# Notebook: nanobody mutations against a DUF1934 domain-containing protein

The target was a DUF1934 domain-containing protein from an Oscillospiraceae bacterium.

Target sequence: MKDNAIISLKTLQNIEGESEVNEIELKTKGTFAQKNGKFYIIYEESELTGFEDTTTTIKVTDDMVSMTRSGKFNSRMVFKCGQKRLCSYETPYGVIPVAVNPTRLESKLSEDGGQVNIEYTLDIDNSEYLRNRLNLTVEKTVG

Starting nanobody, numbered straight along the chain: QVQLQESGGGLVQAGGSLRLSCAASGNAFSGIEMGWYRQAPGKEREFVAAITAGGRTFYADSVKGRFTISRDNAKNTVYLQMNSLKPEDTAVYYCASVFSPYWGQGTQVTVSS

Predicted structure:
Amino acid sequence: MKDNAIISLKTLQNIEGESEVNEIELKTKGTFAQKNGKFYIIYEESELTGFEDTTTTIKVTDDMVSMTRSGKFNSRMVFKCGQKRLCSYETPYGVIPVAVNPTRLESKLSEDGGQVNIEYTLDIDNSEYLRNRLNLTVEKTVG
Amino acid sequence: QVQLQESGGGLVQAGGSLRLSCAASGNAFSGIEMGWYRQAPGKEREFVAAITAGGRTFYADSVKGRFTISRDNAKNTVYLQMNSLKPEDTAVYYCASVFSPYWGQGTQVTVSS
């Protein structure tokens, strides 16, 4: 697929019960497409994120977002408010159970790009509890 | 903002031992999953050992029985005790968290024959 967009992901992350917020940012080139009323955001992961040789596909509909990794590391997280879901999350050291609980989902995408905001909690291996506030921005490049 | 700093590398003869440390800023480190990875010249980075927030440990087959991962949450530090070192353990060692994707600068370990 041909890169036609700049994809920016900014996550504000804190451990549940802790006040310290960590900011995680990724800015990369990728593909933004619309098909059958749905939006697709596709980019390659790298060693910087720890998921080399892996493609991330973000599918956005009116009420759902899915984030799918394919390649060396495979996983699928589904974000639909009111639904807590279990994900089998591949890591370099094995598969870890992750429960995903979205609390807010807002999509403002059009054929020209835009933003997606997702607030969710993660329960990682029943031992680590994270709160994430993700802002995803898609800016189509000229041409 | 979590910042990771590896230390404890150096030159050691085969059969020797080293203890690596990964220190992080911020209170969040004490409650997160952390792992050690290594990269030898001309090779892909590979998993070595990991420890979850709950204390479960994982090891690559090549280091099982020789390496031990541990943590001291009061010091915000994860350790890698490396015993019975072999020349093939020569690499830059990095600490990282899968769920908070930060990498340190790495620390060089060189095992002479």

Structures and outcomes alike were computed, not measured: each mutation was judged on a predicted model of the complex and how favorable its interface looked.

Step 1. N27S in CDR1 and P101E in CDR3 were made together on the starting nanobody, and the pair ranked far worse, so the start remained the template. In the template, N27 gave a backbone hydrogen bond to the target's E20, and P101 packed against the target's I24. The double mutant had no reliably predicted pose, so its own contacts can't be read. A likely contributor is E101, which put a charge where a nonpolar side chain had met nonpolar I24, but N27S changed at the same time.

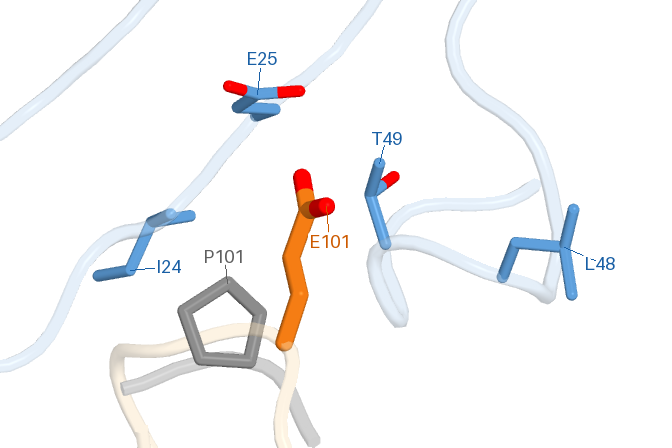
P101E, with the old side chain in gray, the new one in orange and target residues I24, E25, L48 and T49 in blue; the variant is laid onto the earlier design's pose. Each close-up shows one of several predicted models, with close polar atoms joined by dashes; the text follows the consensus of the predictions, so the two can differ.

Step 2. The next mutations were A28T and G31K, both in CDR1. Computed binding went down by a large margin, and the template did not change. Neither original residue did much: A28 lay loosely near I15, E20 and N22 of the target, and G31 near its E128. The model gave no trustworthy placement for the variant. Opposite charges might have drawn K31 toward E128, so charge alone doesn't account for the loss. Both new side chains were larger, and lack of room is a possible reason.

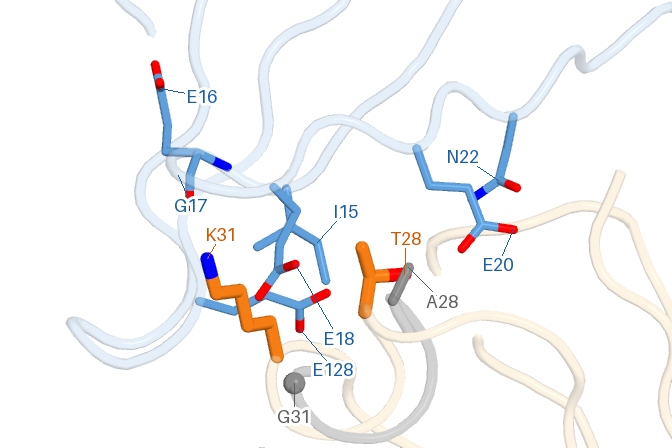
A28T and G31K beside target residues I15, E18, E20, N22 and E128, with the variant laid onto the earlier design's pose.

Step 3. A28I and E33S, again in CDR1, were expected to hurt, though less severely than the earlier pairs; the template was kept. I28 did gain packing on the target's I15 and E18. E33 had hydrogen-bonded to Y93 of the target and packed on it, while its backbone bonded to E128. S33 kept the backbone bond and added a side-chain bond to E128, but lost Y93. The whole pose shifted: T52 now reached D125, while Y37 and F47 no longer packed on P92. Serine's short side chain was probably a poor replacement for glutamate's reach to Y93.

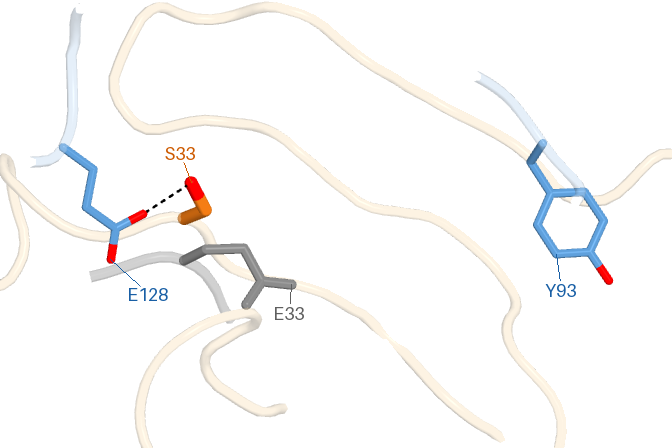
E33S beside target residues Y93 and E128.

Step 4. T52V in CDR2 and Y102F in CDR3 came next. The double mutant ranked better and became the new template. The contacts offer little explanation. T52 had only brushed D125 and S127 of the target, and V52 only brushed Y93, I96 and D125. Residue 102 stayed on the fringe, near N22, before and after. Each mutation removed a hydroxyl group, making the side chain less polar, and neither hydroxyl had been making a hydrogen bond to the target. That may be why losing them was tolerated, but it doesn't explain the gain, nor can the two be told apart.

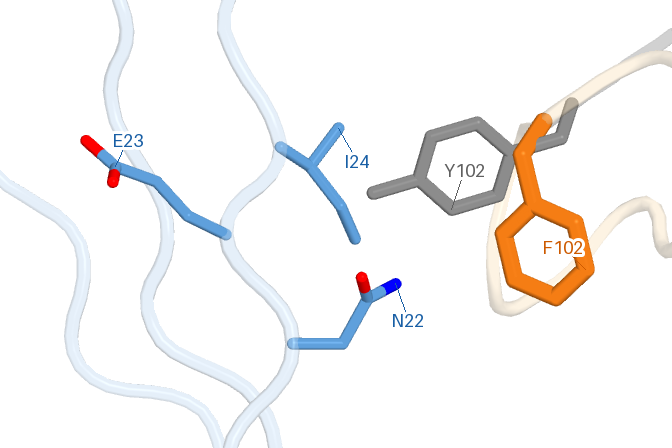
Y102F beside target residues N22, E23 and I24.

Step 5. F29K in CDR1 was paired with G54A in CDR2, and the pair was predicted to be harmful; the step 4 design stayed as the template. F29 had packed on I15 and N22 of the target, whereas K29 found no stable partner. At position 54, the backbone hydrogen bond to S127 was lost, leaving A54 only grazing that residue. A28 also lost its backbone bond to E20. The charged lysine was probably a poor substitute for a nonpolar ring beside I15, though G54A could have cost as much.

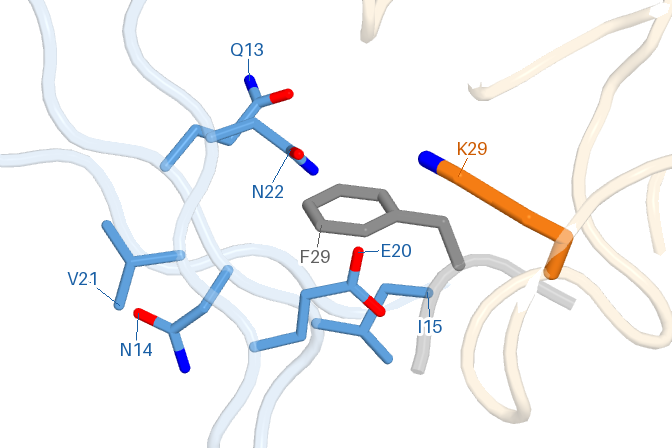
F29K beside target residues Q13, N14, I15, E20, V21 and N22.

Step 6. N27K in CDR1 and A50L in CDR2 were tried together. They ranked far worse, and the template held. N27 had been only a light neighbor of the target's E20, and A50 had packed on its Y93. No dependable pose came out for the variant. Lysine near glutamate is a favorable pairing of charges, so N27K has no obvious fault on that count. The bulkier leucine may have crowded Y93, but without a clear pose this remains a guess.

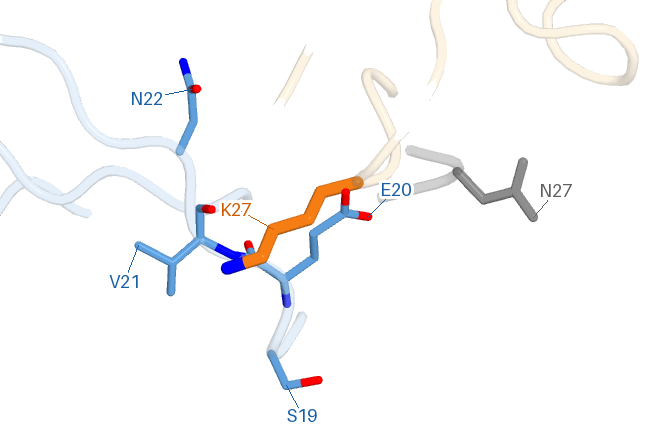
N27K beside target residues S19, E20, V21 and N22, with the variant laid onto the earlier design's pose.

Step 7. F58Y in CDR2 and S100Y in CDR3 followed. Computed binding went down sharply, and the template was not replaced. This time the variant's pose was readable. F58 had packed on Y93 and I96 of the target; Y58 kept Y93 but lost I96. S100 had hydrogen-bonded to Q13, and Y100 packed on N22 instead. The small polar serine had suited Q13, and the large ring gave up that bond. Both sites lost something, so the damage can't be assigned to one.

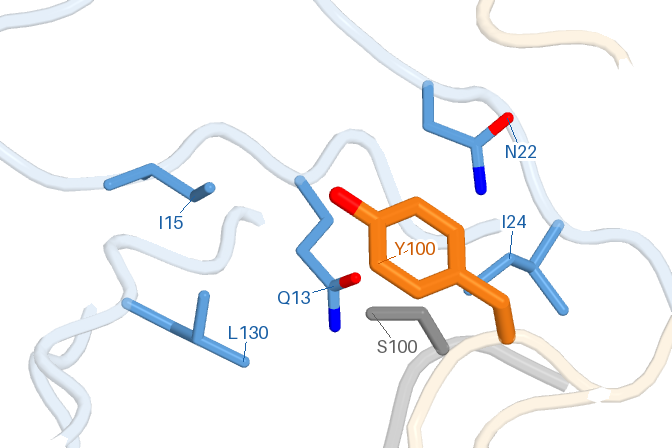
S100Y beside target residues Q13, I15, N22, I24 and L130.

Step 8. A28I returned, now with E33A, both in CDR1. The combination was expected to hurt badly, and the template stood. In this template A28 packed on the target's E18 and E20 and gave a backbone hydrogen bond to E20. E33 still held Y93 through its side chain and E128 through its backbone. The variant lacked a credible pose. Alanine cannot make the side-chain hydrogen bond that E33 made to Y93, which is the likeliest loss, but A28I may have added to it.

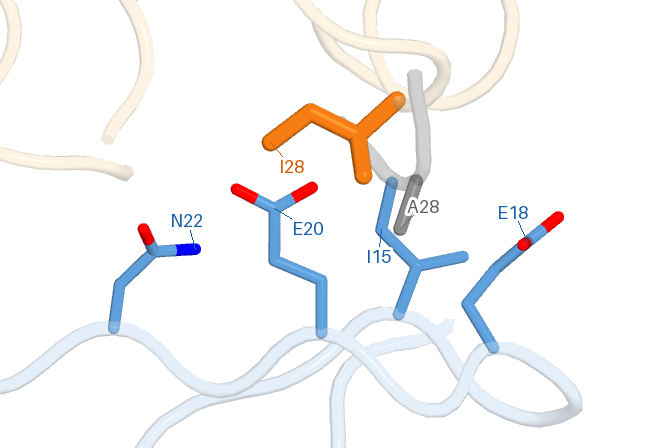
A28I beside target residues I15, E18, E20 and N22.

Step 9. F29H in CDR1 and V98L in CDR3 were made together. The pair ranked worse, and nothing was carried forward. H29 still packed on the target's I15 but dropped N22, and A28 lost its backbone bond to E20. L98 widened its packing from T91 alone to T91, P92 and Y93, and N27 gained contacts with V21 and N22. More contacts, then, did not mean a better ranking. Histidine is more polar than phenylalanine, which may have made it less suited to packing on I15.

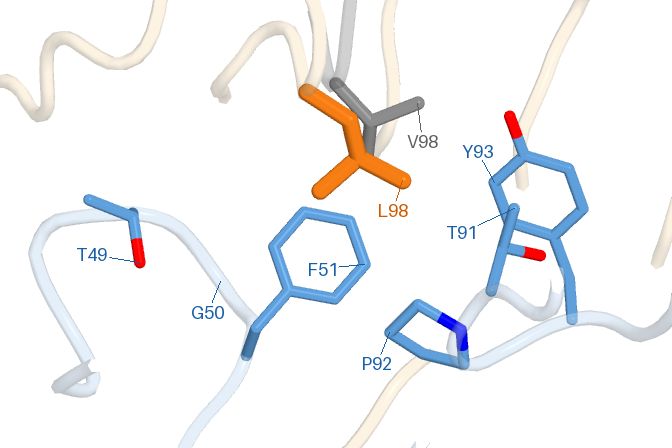
V98L beside target residues G50, F51, T91, P92 and Y93.

Step 10. E33I in CDR1 was combined with R56L in CDR2. This was predicted to be very harmful, and the template was retained. E33 had hydrogen-bonded to Y93 of the target, and R56 had formed a salt bridge with its D125. The variant could not be placed with confidence. Both replacements were nonpolar, so neither could restore the polar contact it displaced. That probably explains much of the fall, without showing which position mattered more.

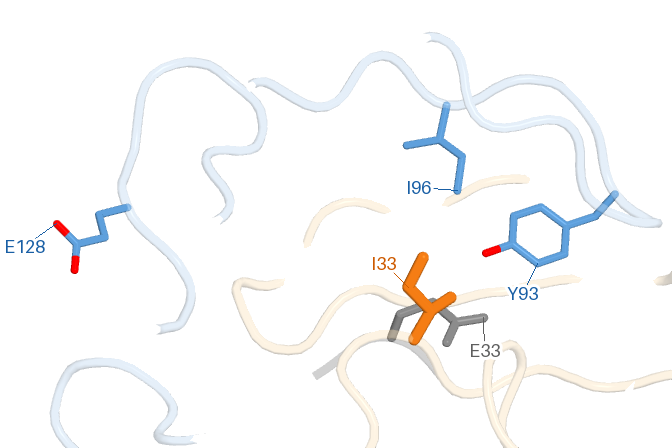
E33I beside target residues Y93, I96 and E128.

Step 11. G26H in CDR1 and P101V in CDR3 were next. Computed binding went up, and the double mutant became the template. G26 had scarcely touched the target's E20; H26 packed on it, and F29 also came to pack there. At the other site, P101 had packed on I24, while V101 had no lasting contact. The neighboring S100 nevertheless gained a backbone hydrogen bond to N22. The new contacts around E20 and N22 may together outweigh the lost packing on I24, but the mutations were not tested apart.

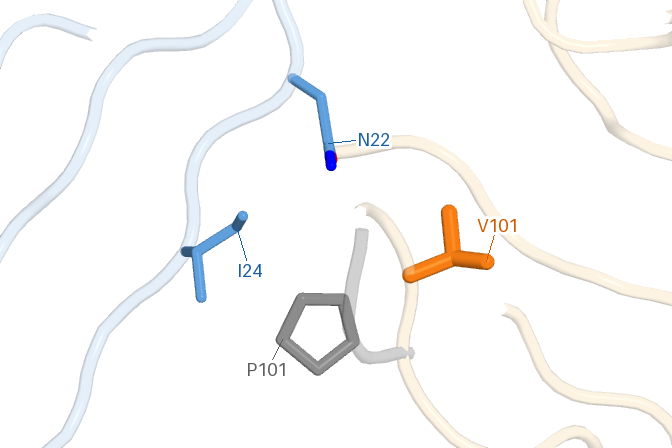
P101V beside target residues N22 and I24.

Step 12. E33Y in CDR1 was tried with F102Y in CDR3, the latter restoring the starting residue. The pair ranked far worse, leaving the step 11 design as the template. E33 had its usual contacts with the target's Y93 and E128, while F102 had no steady contact to lose. The predicted pose was too uncertain to read. Tyrosine can form hydrogen bonds, but it is bulkier than glutamate and carries no negative charge, so it was probably a poor stand-in at position 33.

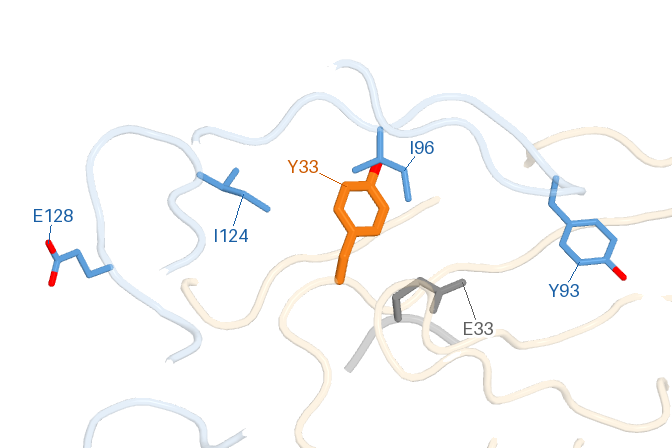
E33Y beside target residues Y93, I96, I124 and E128.

Step 13. F58Y in CDR2 came back, this time with S100R in CDR3. It was expected to hurt by a wide margin, and the template was unchanged. F58 had packed on Y93 and I96 of the target. S100 had bonded to Q13 through its side chain and to N22 through its backbone. The variant had no settled pose. Arginine is far larger than serine and charged, so it may not have fitted where S100 sat, though F58Y was again part of the change.

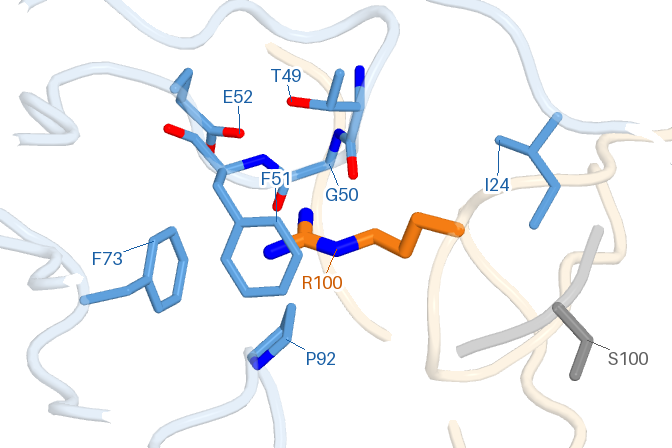
S100R beside target residues I24, G50, F51, E52 and P92, with the variant laid onto the earlier design's pose.

Step 14. F29E in CDR1 and F58W in CDR2 replaced two aromatic residues at once. Computed binding fell heavily, and the template was kept. F29 had packed on I15, E20 and N22 of the target, and F58 on Y93 and I96. No convincing pose emerged. E29 would have brought a negative charge close to the target's own E20, a probable source of repulsion. Tryptophan kept an aromatic ring at position 58 but was larger, and its share of the loss is unknown.

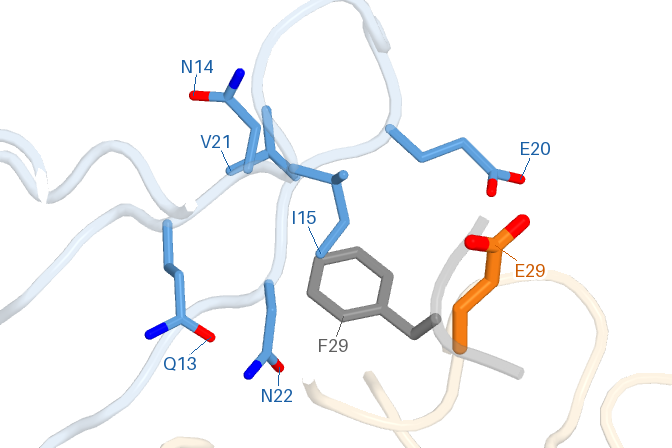
F29E beside target residues I15, E20, V21 and N22, with the variant laid onto the earlier design's pose.

Step 15. N27S in CDR1 was paired with V101G in CDR3. The pair ranked worse, and the template remained. S27 actually gained hydrogen bonds to the target's E20, through both backbone and side chain. Position 101 had no steady contact before or after. Elsewhere, A28 lost its packing on E20 and its backbone bond there, and W103 lost its side-chain hydrogen bond to the backbone of L48. Those losses may have outweighed what S27 gained, but neither mutation can be blamed alone.

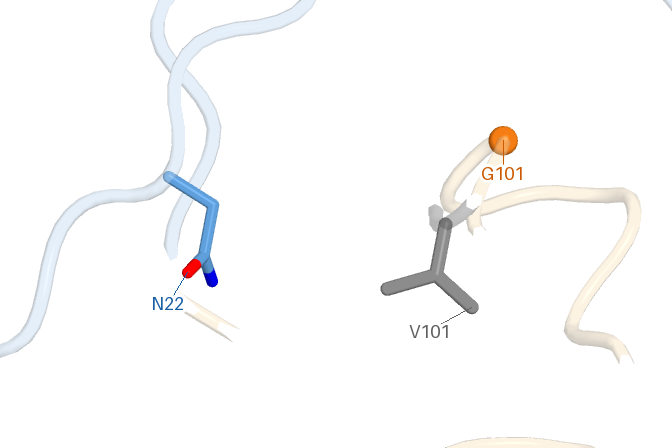
V101G beside target residue N22.

Step 16. F99L and S100G, neighbors in CDR3, were changed together. They were predicted to be severely harmful, and the template did not move. F99 had packed on Y89, I96, V98 and I124 of the target, with a backbone hydrogen bond to Q13. S100 had bonded to Q13 and N22. The variant's pose could not be trusted. Leucine is nonpolar but smaller than phenylalanine and has no ring, so it probably filled this nonpolar patch less well; glycine also removed the serine side chain that bonded to Q13.

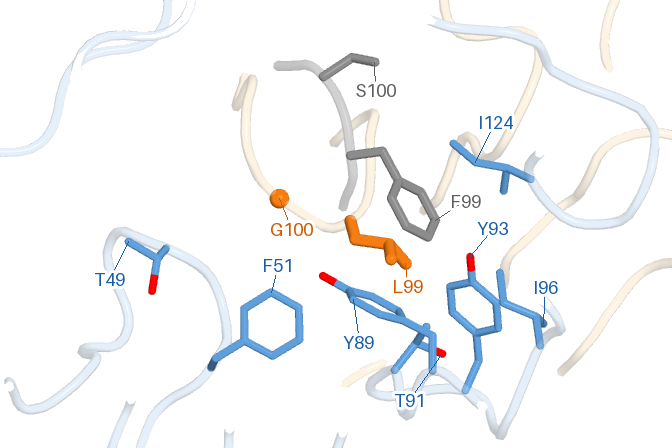
F99L and S100G beside target residues Y89, T91, Y93, I96 and I124, with the variant laid onto the earlier design's pose.

Step 17. E33Y in CDR1 was tried again, now with A53R in CDR2. The pair ranked far worse, and the step 11 design was still the template. E33 had held Y93 and E128 of the target, and A53 had packed on S127 and E128. Once more the pose was not predicted with confidence. Arginine's charge could have suited E128, so bulk at a position held by small alanine is the likelier problem there, alongside the loss of E33.

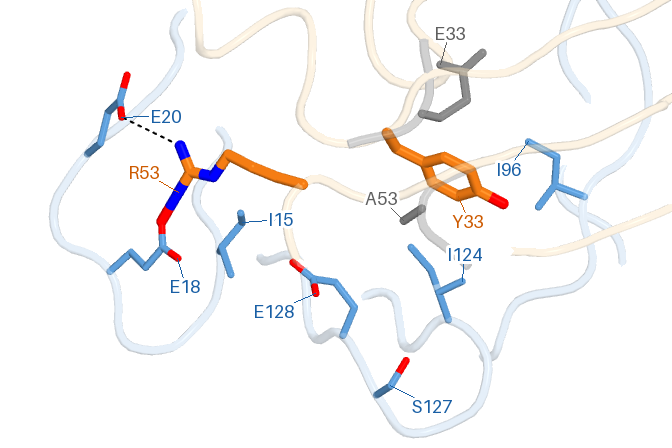
E33Y and A53R beside target residues I15, I96, I124, S127 and E128.

The best design overall was therefore the one from step 11, which carries G26H, T52V, P101V and Y102F and ranked better than the start.

Best design: QVQLQESGGGLVQAGGSLRLSCAASHNAFSGIEMGWYRQAPGKEREFVAAIVAGGRTFYADSVKGRFTISRDNAKNTVYLQMNSLKPEDTAVYYCASVFSVFWGQGTQVTVSS

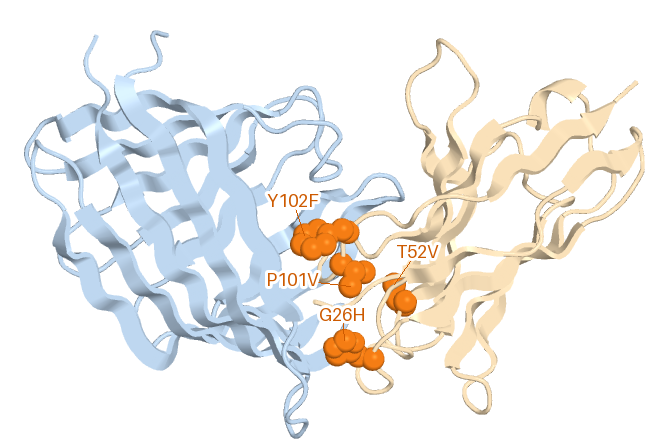
The whole final complex, with the target in pale blue, the binder in pale orange and the side chains that differ from the start as orange spheres.

What this target wants from a binder, as far as the predictions show, is a nonpolar core edged with well-placed polar contacts. They favor phenylalanine at 99, against the target's Y89, I96, V98 and I124, and at 58, against Y93 and I96. They also favor phenylalanine at 29, beside I15; lysine, histidine and glutamate there all came with losses. Glutamate at 33 has the broadest support: serine, alanine, isoleucine and tyrosine all ranked lower, each with a partner mutation. Serine at 100, which bonds to Q13, outlasted tyrosine, arginine and glycine. R56 is worth keeping for its salt bridge with D125.

Small residues are the safer choice at 28, 31, 50 and 53, where every larger side chain tried was part of a losing pair. Glycine at 54 is also best left alone. Histidine at 26, valine at 52 and 101, and phenylalanine at 102 belong to the best design, but they arrived in pairs, so their separate worth is unknown. The predictions advise against removing the acid at 33, putting charge at 29, or placing bulk at 100. Extra contacts are no guarantee either, as V98L and N27S showed. Because every step changed two positions, these preferences are leads to test one at a time.